# Editing a minibinder against the ferritin-like metal-binding protein YciE

Target, YciE from Micrococcaceae: MKIGPVLVSIHRSEMNLYHDLLQLSARYVTEPEVHHVAKDLAQWSRNHIAKLAEIATDYGEALQAETSDARASKHAEQHTHSESLGIDNPSGLALLWDLRTIHMTASGIAVQWTMLSQGAKALQQSDLLSVVTQCQPETQRQQTWAQAQIKQLSPQVLSS

Starting binder: MTKEEAIKIMRKAAEEYKKIPKPPFAAPSFLDNLEDYIKEAEESKDPEKFLELYAEIKKKLAQ

Here is the predicted structure of the unmutated complex.
Amino acid sequence: MKIGPVLVSIHRSEMNLYHDLLQLSARYVTEPEVHHVAKDLAQWSRNHIAKLAEIATDYGEALQAETSDARASKHAEQHTHSESLGIDNPSGLALLWDLRTIHMTASGIAVQWTMLSQGAKALQQSDLLSVVTQCQPETQRQQTWAQAQIKQLSPQVLSS
Amino acid sequence: MTKEEAIKIMRKAAEEYKKIPKPPFAAPSFLDNLEDYIKEAEESKDPEKFLELYAEIKKKLAQ
Repeated sequence: MKIGPVLVSIHRSEMNLYHDLLQLSARYVTEPEVHHVAKDLAQWSRNHIAKLAEIATDYGEALQAETSDARASKHAEQHTHSESLGIDNPSGLALLWDLRTIHMTASGIAVQWTMLSQGAKALQQSDLLSVVTQCQPETQRQQTWAQAQIKQLSPQVLSS
Repeated sequence: MTKEEAIKIMRKAAEEYKKIPKPPFAAPSFLDNLEDYIKEAEESKDPEKFLELYAEIKKKLAQ
């Protein structure tokens, strides 16, 4: 049974999405929609991480159940430092790049939920299928949010 | 406007927004979790948070 490696992969992707969403929230404290919604969506990924860690023991994997907000603060500081050292993204482009990363990461997670759903059905893993059914719709809404923000912001950012 | 007046207006807006049916799988909106944001603003000692929240709610409701 090769469910364990997929659980490791999706758990890693959820950790990345969680931290990217928290960093986005911390960076845009003066943009209430980005600040508040990204923080809320990060909590969805935090819950997915906990559920993945719990179910993974059935498949021989010991995954980290907890997340740390201290890494999000350090990641935001490093992002600011990188902007001062590297290529300067024009105002607005940095936000579009961040949203692109969130969308790509959430899309990759959604594909892996599909892998787990099909594997769980084929192998009659009802508890795993229940985890997928609870998490996959929230991942799809994370994708949709990022896409909606990109759609809303791109005309003014690209035409400025 | 006082803090209490702003909170009352924002909570009324939150209640009215809850009554609006939403399509399934709709993109998350700032307006979906207004009660949580109002509570966070109440617990904050930063008065600028109330002004920013109030302004954003007005902006979103005018659309």

All structures and effects of edits described here were inferred by computation, not measured.

## Design 1

The predicted change in binding for aspartate 32 to valine and tyrosine 37 to phenylalanine was a decrease. These edits removed a charge and a hydroxyl from the binder's second helix. Neither this design nor the starting binder could be placed reliably on the target, so contacts offered no explanation. The starting binder remained the incumbent.

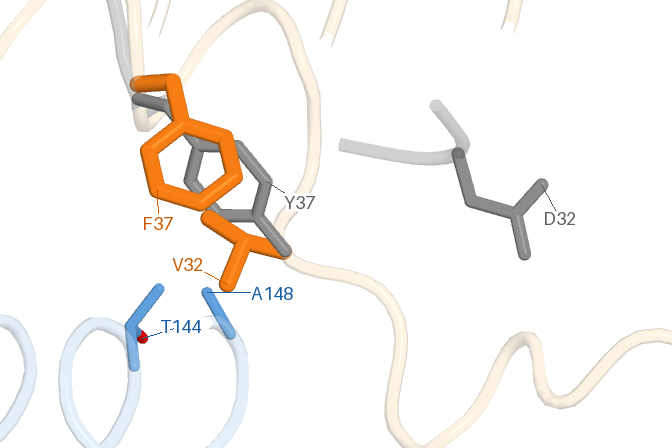
Binder edits tyrosine 37 to phenylalanine and aspartate 32 to valine, with old side chains in gray overlaid on the new pose, new ones in orange, and target Thr144 and Ala148 in blue. Each close-up shows one of several predicted models, with close polar atoms joined by dashes; some don't hold up in repeat predictions, and the text doesn't count them.

## Design 2

With alanine 27 changed to leucine, phenylalanine 30 to arginine and tyrosine 37 to phenylalanine, affinity was expected to fall. The binder's loop gained bulk, and its second helix traded an aromatic ring for a positive charge. Its placement stayed uncertain, and the edits were dropped.

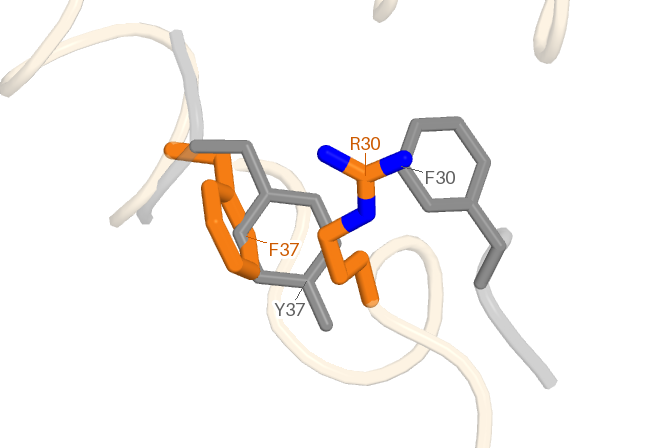
Binder edits phenylalanine 30 to arginine and tyrosine 37 to phenylalanine, with no target residue near enough to draw.

## Design 3

Within the binder, changing glutamate 40 to tyrosine and lysine 60 to arginine lowered predicted affinity. An aromatic ring replaced an acid in the second helix, while the third helix kept its positive charge. No dependable interface emerged to account for the loss, and the incumbent stood.

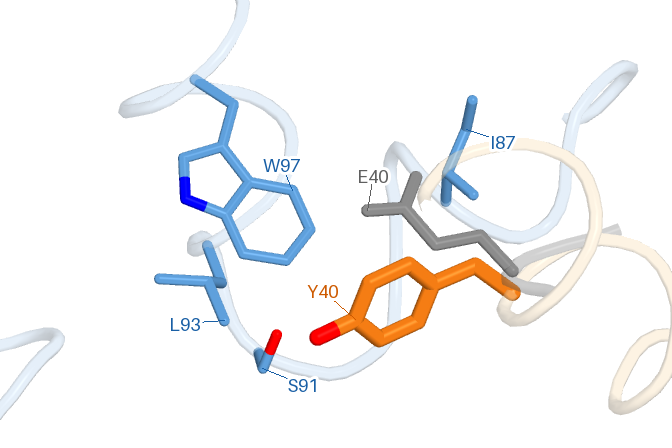
Binder edit glutamate 40 to tyrosine, with target Ile87, Ser91, Leu93 and Trp97.

## Design 4

For phenylalanine 25 to tyrosine, alanine 27 to valine and tyrosine 37 to methionine, the computed result was weaker binding. The binder's loop gained a hydroxyl and a branched side chain, and its second helix lost a ring. The binding site remained unresolved, and none of the edits was kept.

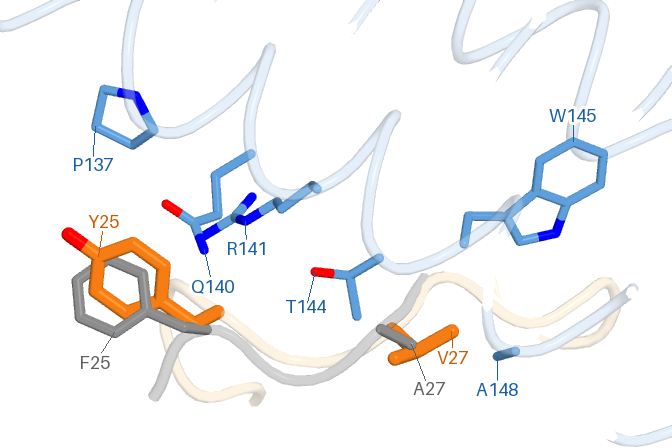
Binder edits alanine 27 to valine and phenylalanine 25 to tyrosine, with target Arg141, Thr144 and Trp145.

## Design 5

After serine 29 became glutamate and lysine 60 became asparagine, affinity was predicted to decline. Both edits, one in the loop and one in the third helix, made the binder more negative. Without a trustworthy pose, the loss could not be tied to charge. The incumbent was retained.

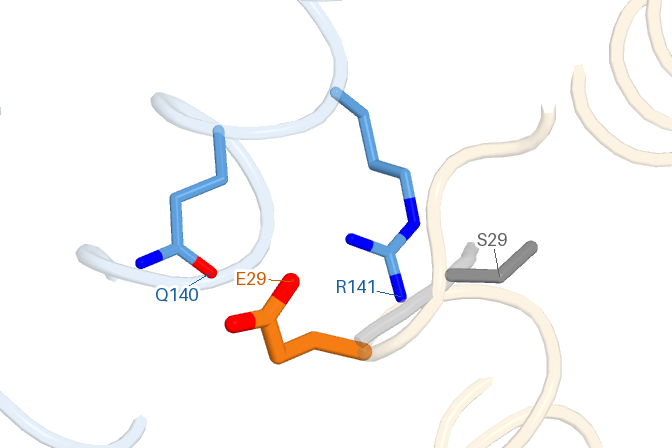
Binder edit serine 29 to glutamate, with target Gln140 and Arg141.

## Design 6

In the binder, editing alanine 27 to arginine and lysine 60 to threonine reduced modelled affinity. The pair in effect moved a positive charge from the third helix to the loop. The complex was still too uncertain to interpret, and both edits were discarded.

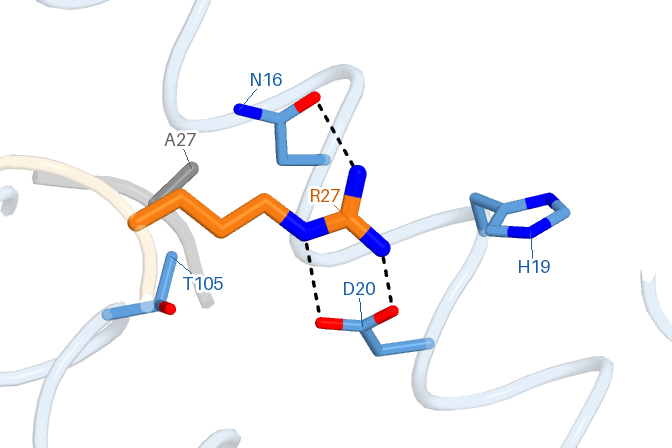
Binder edit alanine 27 to arginine, with target Asn16, His19, Asp20 and Thr105.

## Design 7

The predicted effect of alanine 26 to glutamate, proline 28 to threonine and phenylalanine 30 to methionine was a decrease in binding. Losing proline may have loosened the binder's loop ahead of the second helix, but there were no reliable contacts to support that reading. The incumbent stayed.

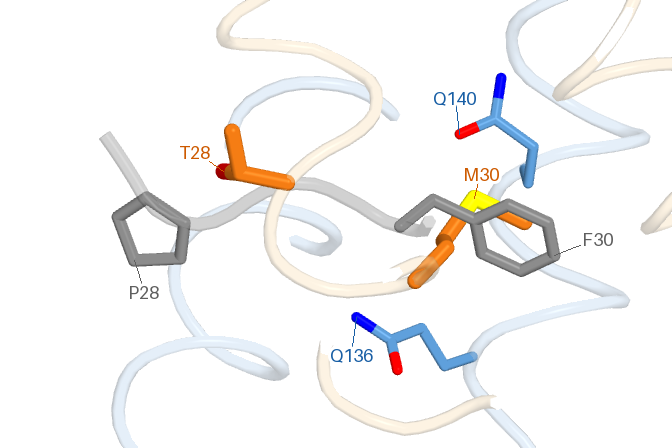
Binder edits phenylalanine 30 to methionine and proline 28 to threonine, with target Gln136 and Gln140.

## Design 8

With phenylalanine 30 changed to tyrosine and aspartate 32 to proline, affinity was expected to drop. Proline lacks a backbone amide hydrogen and could have disturbed the binder's second helix, although the unsettled pose left the cause open. Neither edit was carried forward.

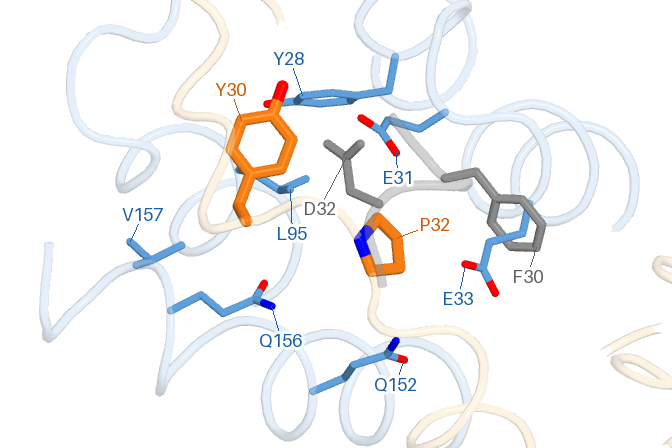
Binder edits phenylalanine 30 to tyrosine and aspartate 32 to proline, with target Tyr28, Glu31, Glu33 and Gln152.

## Design 9

Within the binder, changing glutamate 40 to serine and glutamate 56 to lysine decreased predicted affinity. The second helix lost a negative charge and the third had one reversed. Again no credible interface explained the result, and the starting binder remained the incumbent.

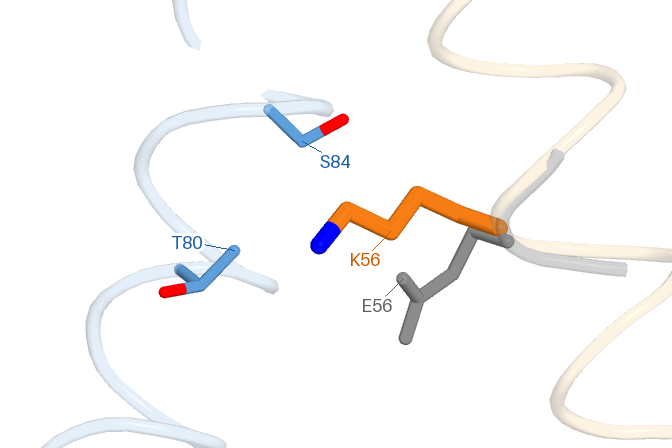
Binder edit glutamate 56 to lysine, with target Thr80 and Ser84.

## Design 10

The computed change in binding for phenylalanine 25 to asparagine, alanine 27 to proline and glutamate 52 to arginine was a large increase. The binder, previously without a clear position, now docked in a defined way. Its loop residue Pro27 rested against target Thr144, and Arg52 in its third helix lay against target Thr30 and Pro32. Binder Asn25 made no consistent contact.

Proline restricts the backbone, so placing one beside binder Pro28 may have held the loop in a shape suited to the target helix. Arginine's long side chain may have supplied a second anchor. No single edit could be credited, and all three passed into the new incumbent.

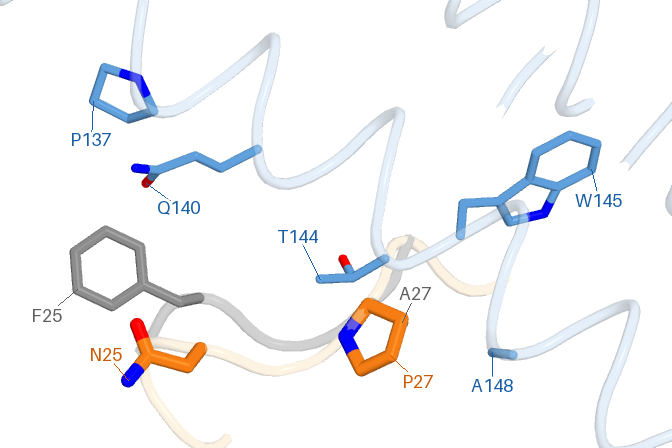
Binder edits alanine 27 to proline and phenylalanine 25 to asparagine, with target Pro137, Gln140, Thr144, Trp145 and Ala148.

## Design 11

After glutamate 42 became leucine and lysine 60 became arginine, affinity was predicted to rise. Binder position 42, in the second helix, had no lasting target contact in either form. In the third helix, Lys60 had made a salt bridge to target Glu33 and a hydrogen bond to target Gln152; Arg60 kept only the salt bridge. Elsewhere, binder Phe30 gained a backbone hydrogen bond to target Glu33 and lost its packing against target Val37.

Arginine's broad guanidinium group may have improved the arrangement around target Glu33. The edit was not isolated, however, and had accompanied a loss in design 3, so any benefit probably depended on the surrounding sequence. This design became the incumbent.

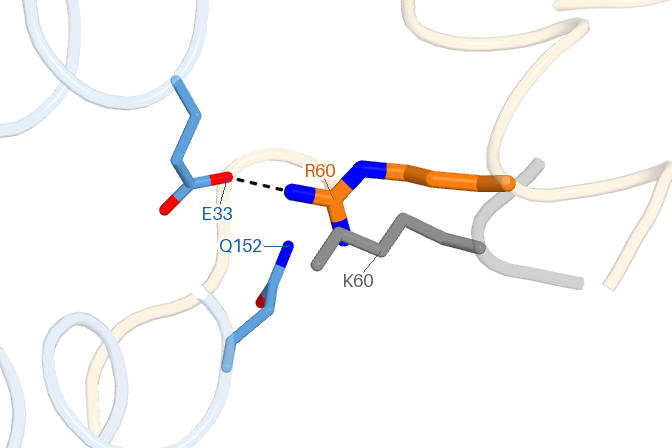
Binder edit lysine 60 to arginine, with target Glu33 and Gln152.

## Design 12

In the binder's loop, editing proline 24 to aspartate, proline 27 to glycine and proline 28 to glycine sharply reduced predicted affinity. Binder Pro24 had only grazed target Arg141, but Pro27 had covered target Thr144 and Ala148, and Pro28 had nestled among target Leu41, Trp44, Arg141 and Trp145. The variant could no longer be placed with confidence.

Proline rings fit well against aromatic side chains, whereas glycine offers little surface and frees the backbone. The loop probably lost packing and rigidity together. The incumbent was kept.

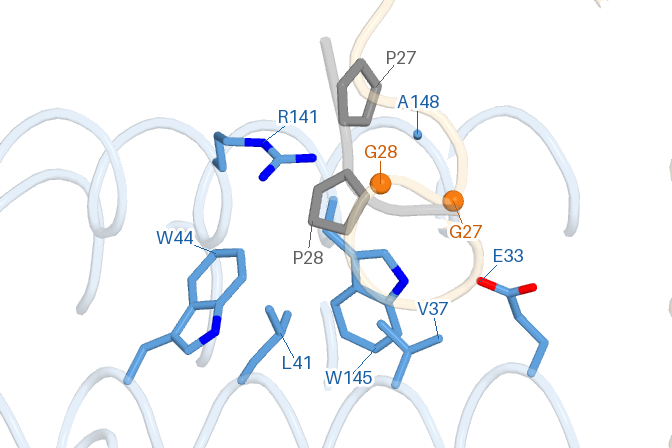
Binder edits proline 28 to glycine and proline 27 to glycine, overlaid on the earlier pose with target Leu41, Trp44, Arg141, Trp145 and Ala148.

## Design 13

For leucine 53 to glutamate and arginine 60 to glutamate, the modelled result was much weaker binding. In the binder's third helix, Leu53 had brushed target Pro32 and His36, while Arg60 had paired with target Glu33. No reliable pose survived the edits. An acid at binder position 60 would plausibly repel its former partner, and one at 53 might disturb nonpolar packing, but the two effects were not separated. Both edits were rejected.

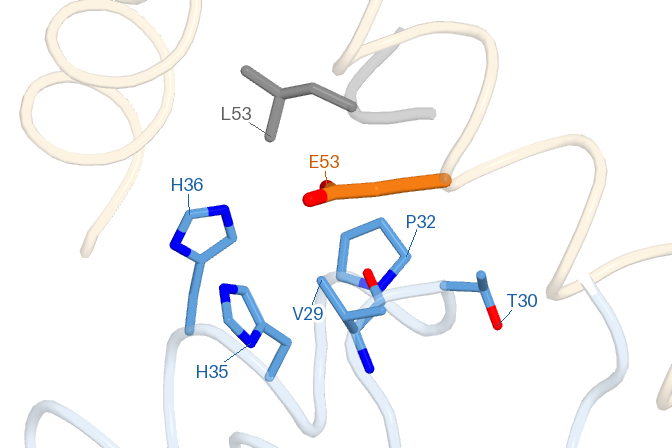
Binder edit leucine 53 to glutamate, overlaid on the earlier pose with target Thr30, Pro32, His35 and His36.

## Design 14

With proline 27 changed to tryptophan and arginine 52 to asparagine, affinity was expected to fall steeply. Binder Pro27 had sat against target Thr144 and Ala148, and binder Arg52 against target Thr30; their replacements could not be located reliably on the target. Tryptophan may have cost the loop its proline-imposed shape, and asparagine may have been too short to reach. The incumbent stood.

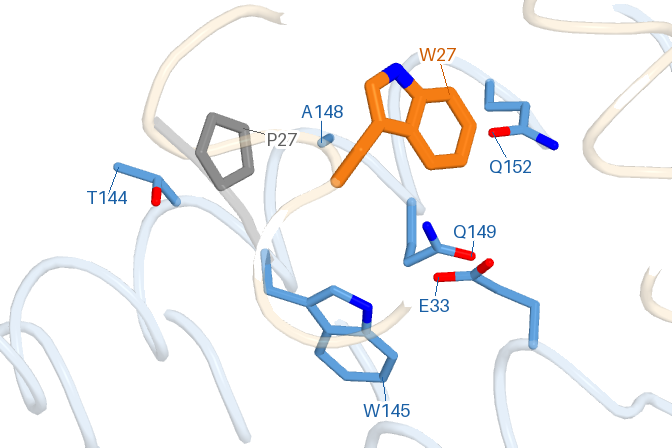
Binder edit proline 27 to tryptophan, overlaid on the earlier pose with target Thr144, Trp145, Ala148 and Gln149.

## Design 15

Within the binder, changing proline 24 to leucine, phenylalanine 30 to tyrosine and arginine 52 to lysine greatly decreased predicted affinity. Binder Phe30 had packed against target Pro32, Glu33 and His36, Pro24 had lightly touched target Arg141, and Arg52 had met target Thr30. Afterward the docking became uncertain.

Two of these edits were chemically conservative. Even so, tyrosine's hydroxyl might have been hard to accommodate, and lysine kept arginine's charge without its flat packing surface. The lost loop proline could also have mattered. None was adopted.

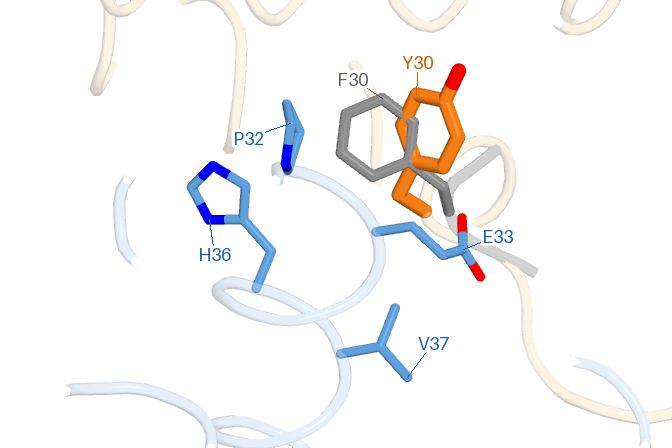
Binder edit phenylalanine 30 to tyrosine, with target Pro32, Glu33, His36 and Val37.

## Design 16

The predicted change in binding for phenylalanine 30 to leucine and aspartate 36 to lysine was an increase. Both lay in the binder's second helix. Leu30 preserved the packing against target Pro32, Glu33 and His36, along with the backbone hydrogen bond to Glu33. Binder Asp36 had lacked a regular partner, whereas Lys36 formed a salt bridge with target Asp40. A bridge between binder Glu40 and target Lys39 disappeared.

Replacing an acid with a base within reach of target Asp40 was a plausible source of the gain, although leucine might also have fitted better. Both edits entered the new incumbent.

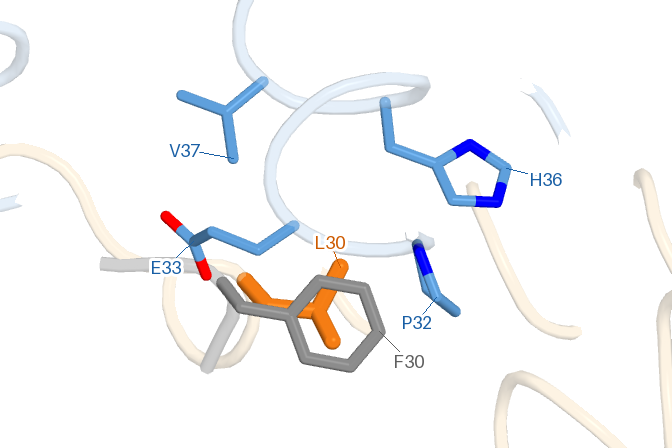
Binder edit phenylalanine 30 to leucine, with target Pro32, Glu33, His36 and Val37.

## Design 17

After proline 24 became glutamate, leucine 30 became phenylalanine and arginine 52 became glutamine, affinity was predicted to drop sharply. Binder Glu24 lost proline's faint contact with target Arg141. Binder Phe30 had the same packing partners as leucine but lacked the backbone hydrogen bond to target Glu33. Where binder Arg52 had leaned on target Thr30, Gln52 merely skimmed target Val29, Thr30 and Pro32. Binder Asn25 also lost its backbone hydrogen bond to target Thr144.

Since earlier incumbents had tolerated Phe30, the other edits were likelier causes of so large a loss, though neither was tested alone. The incumbent was unchanged.

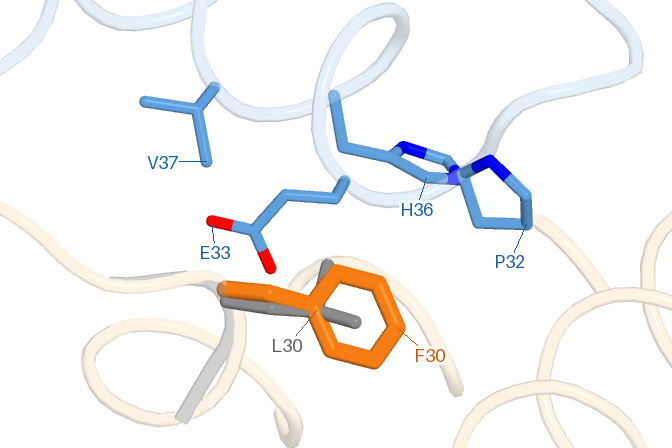
Binder edit leucine 30 to phenylalanine, with target Pro32, Glu33, His36 and Val37.

## Design 18

In the binder, editing leucine 30 to glutamate and arginine 52 to glutamate greatly lowered computed affinity. Binder Leu30 had lain against target Pro32, Glu33 and His36, and binder Arg52 against target Thr30; with the two acids, no dependable pose remained. Binder Glu30 would have brought a negative charge beside target Glu33, probably exchanging nonpolar packing for repulsion, while binder Glu52 may have lacked arginine's reach. The edits were discarded.

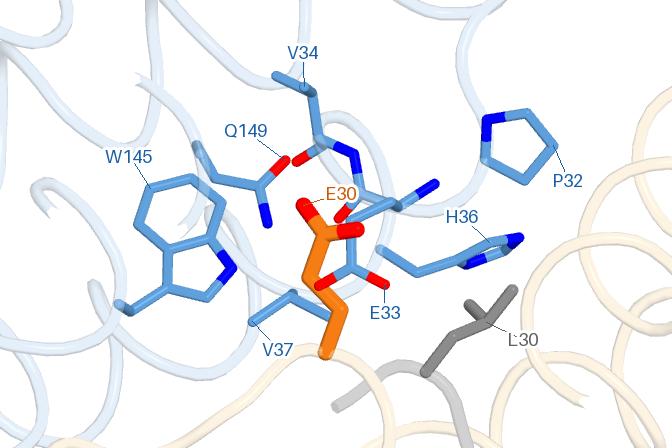
Binder edit leucine 30 to glutamate, overlaid on the earlier pose with target Pro32, Glu33, His36 and Val37.

## What the predictions favored

Design 16 ranked best overall, far above the starting binder, and its interface was predicted with confidence. It carried the edits to Asn25, Pro27, Leu30, Lys36, Leu42, Arg52 and Arg60.

Final binder: MTKEEAIKIMRKAAEEYKKIPKPPNAPPSLLDNLEKYIKEALESKDPEKFLRLYAEIKKRLAQ

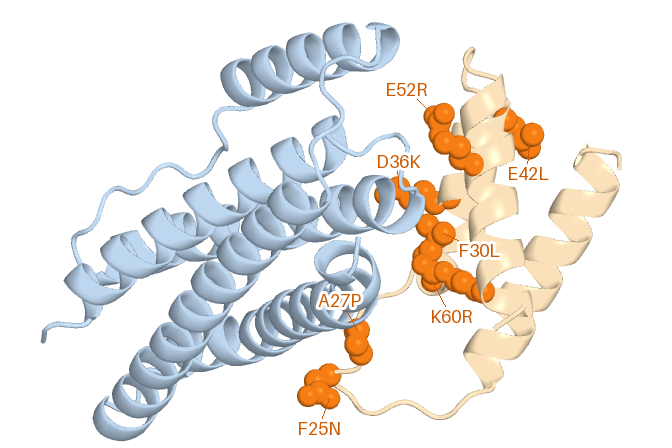
The final complex, with the target in pale blue, the binder in pale orange and side chains that differ from the start as orange spheres.

The predictions favored a compact, proline-rich binder loop, with Pro27 against target Thr144 and Ala148, and Pro28 among target Leu41, Trp44, Arg141 and Trp145. Binder Asn25 and Ala26 added backbone hydrogen bonds to target Thr144 and Arg141, respectively.

In the binder's second helix, they favored a nonpolar residue such as leucine at position 30, followed by complementary polar groups. Binder Asp32 paired with target Arg141. Target Asp40 received a salt bridge from binder Lys36 and hydrogen bonds from binder Asn33 and Tyr37, the latter also resting on target His36. In the third helix, the preferred arrangement put binder Arg52 against target Thr30, binder Glu56 against target Pro32, and binder Arg60 in a salt bridge with target Glu33.

The predictions disfavored binders that replaced the loop prolines, put tyrosine or a charge at position 30, gave up Arg52, or carried acids at positions 53 and 60. Because every design combined edits, these preferences were better supported as combinations than as rules for single residues.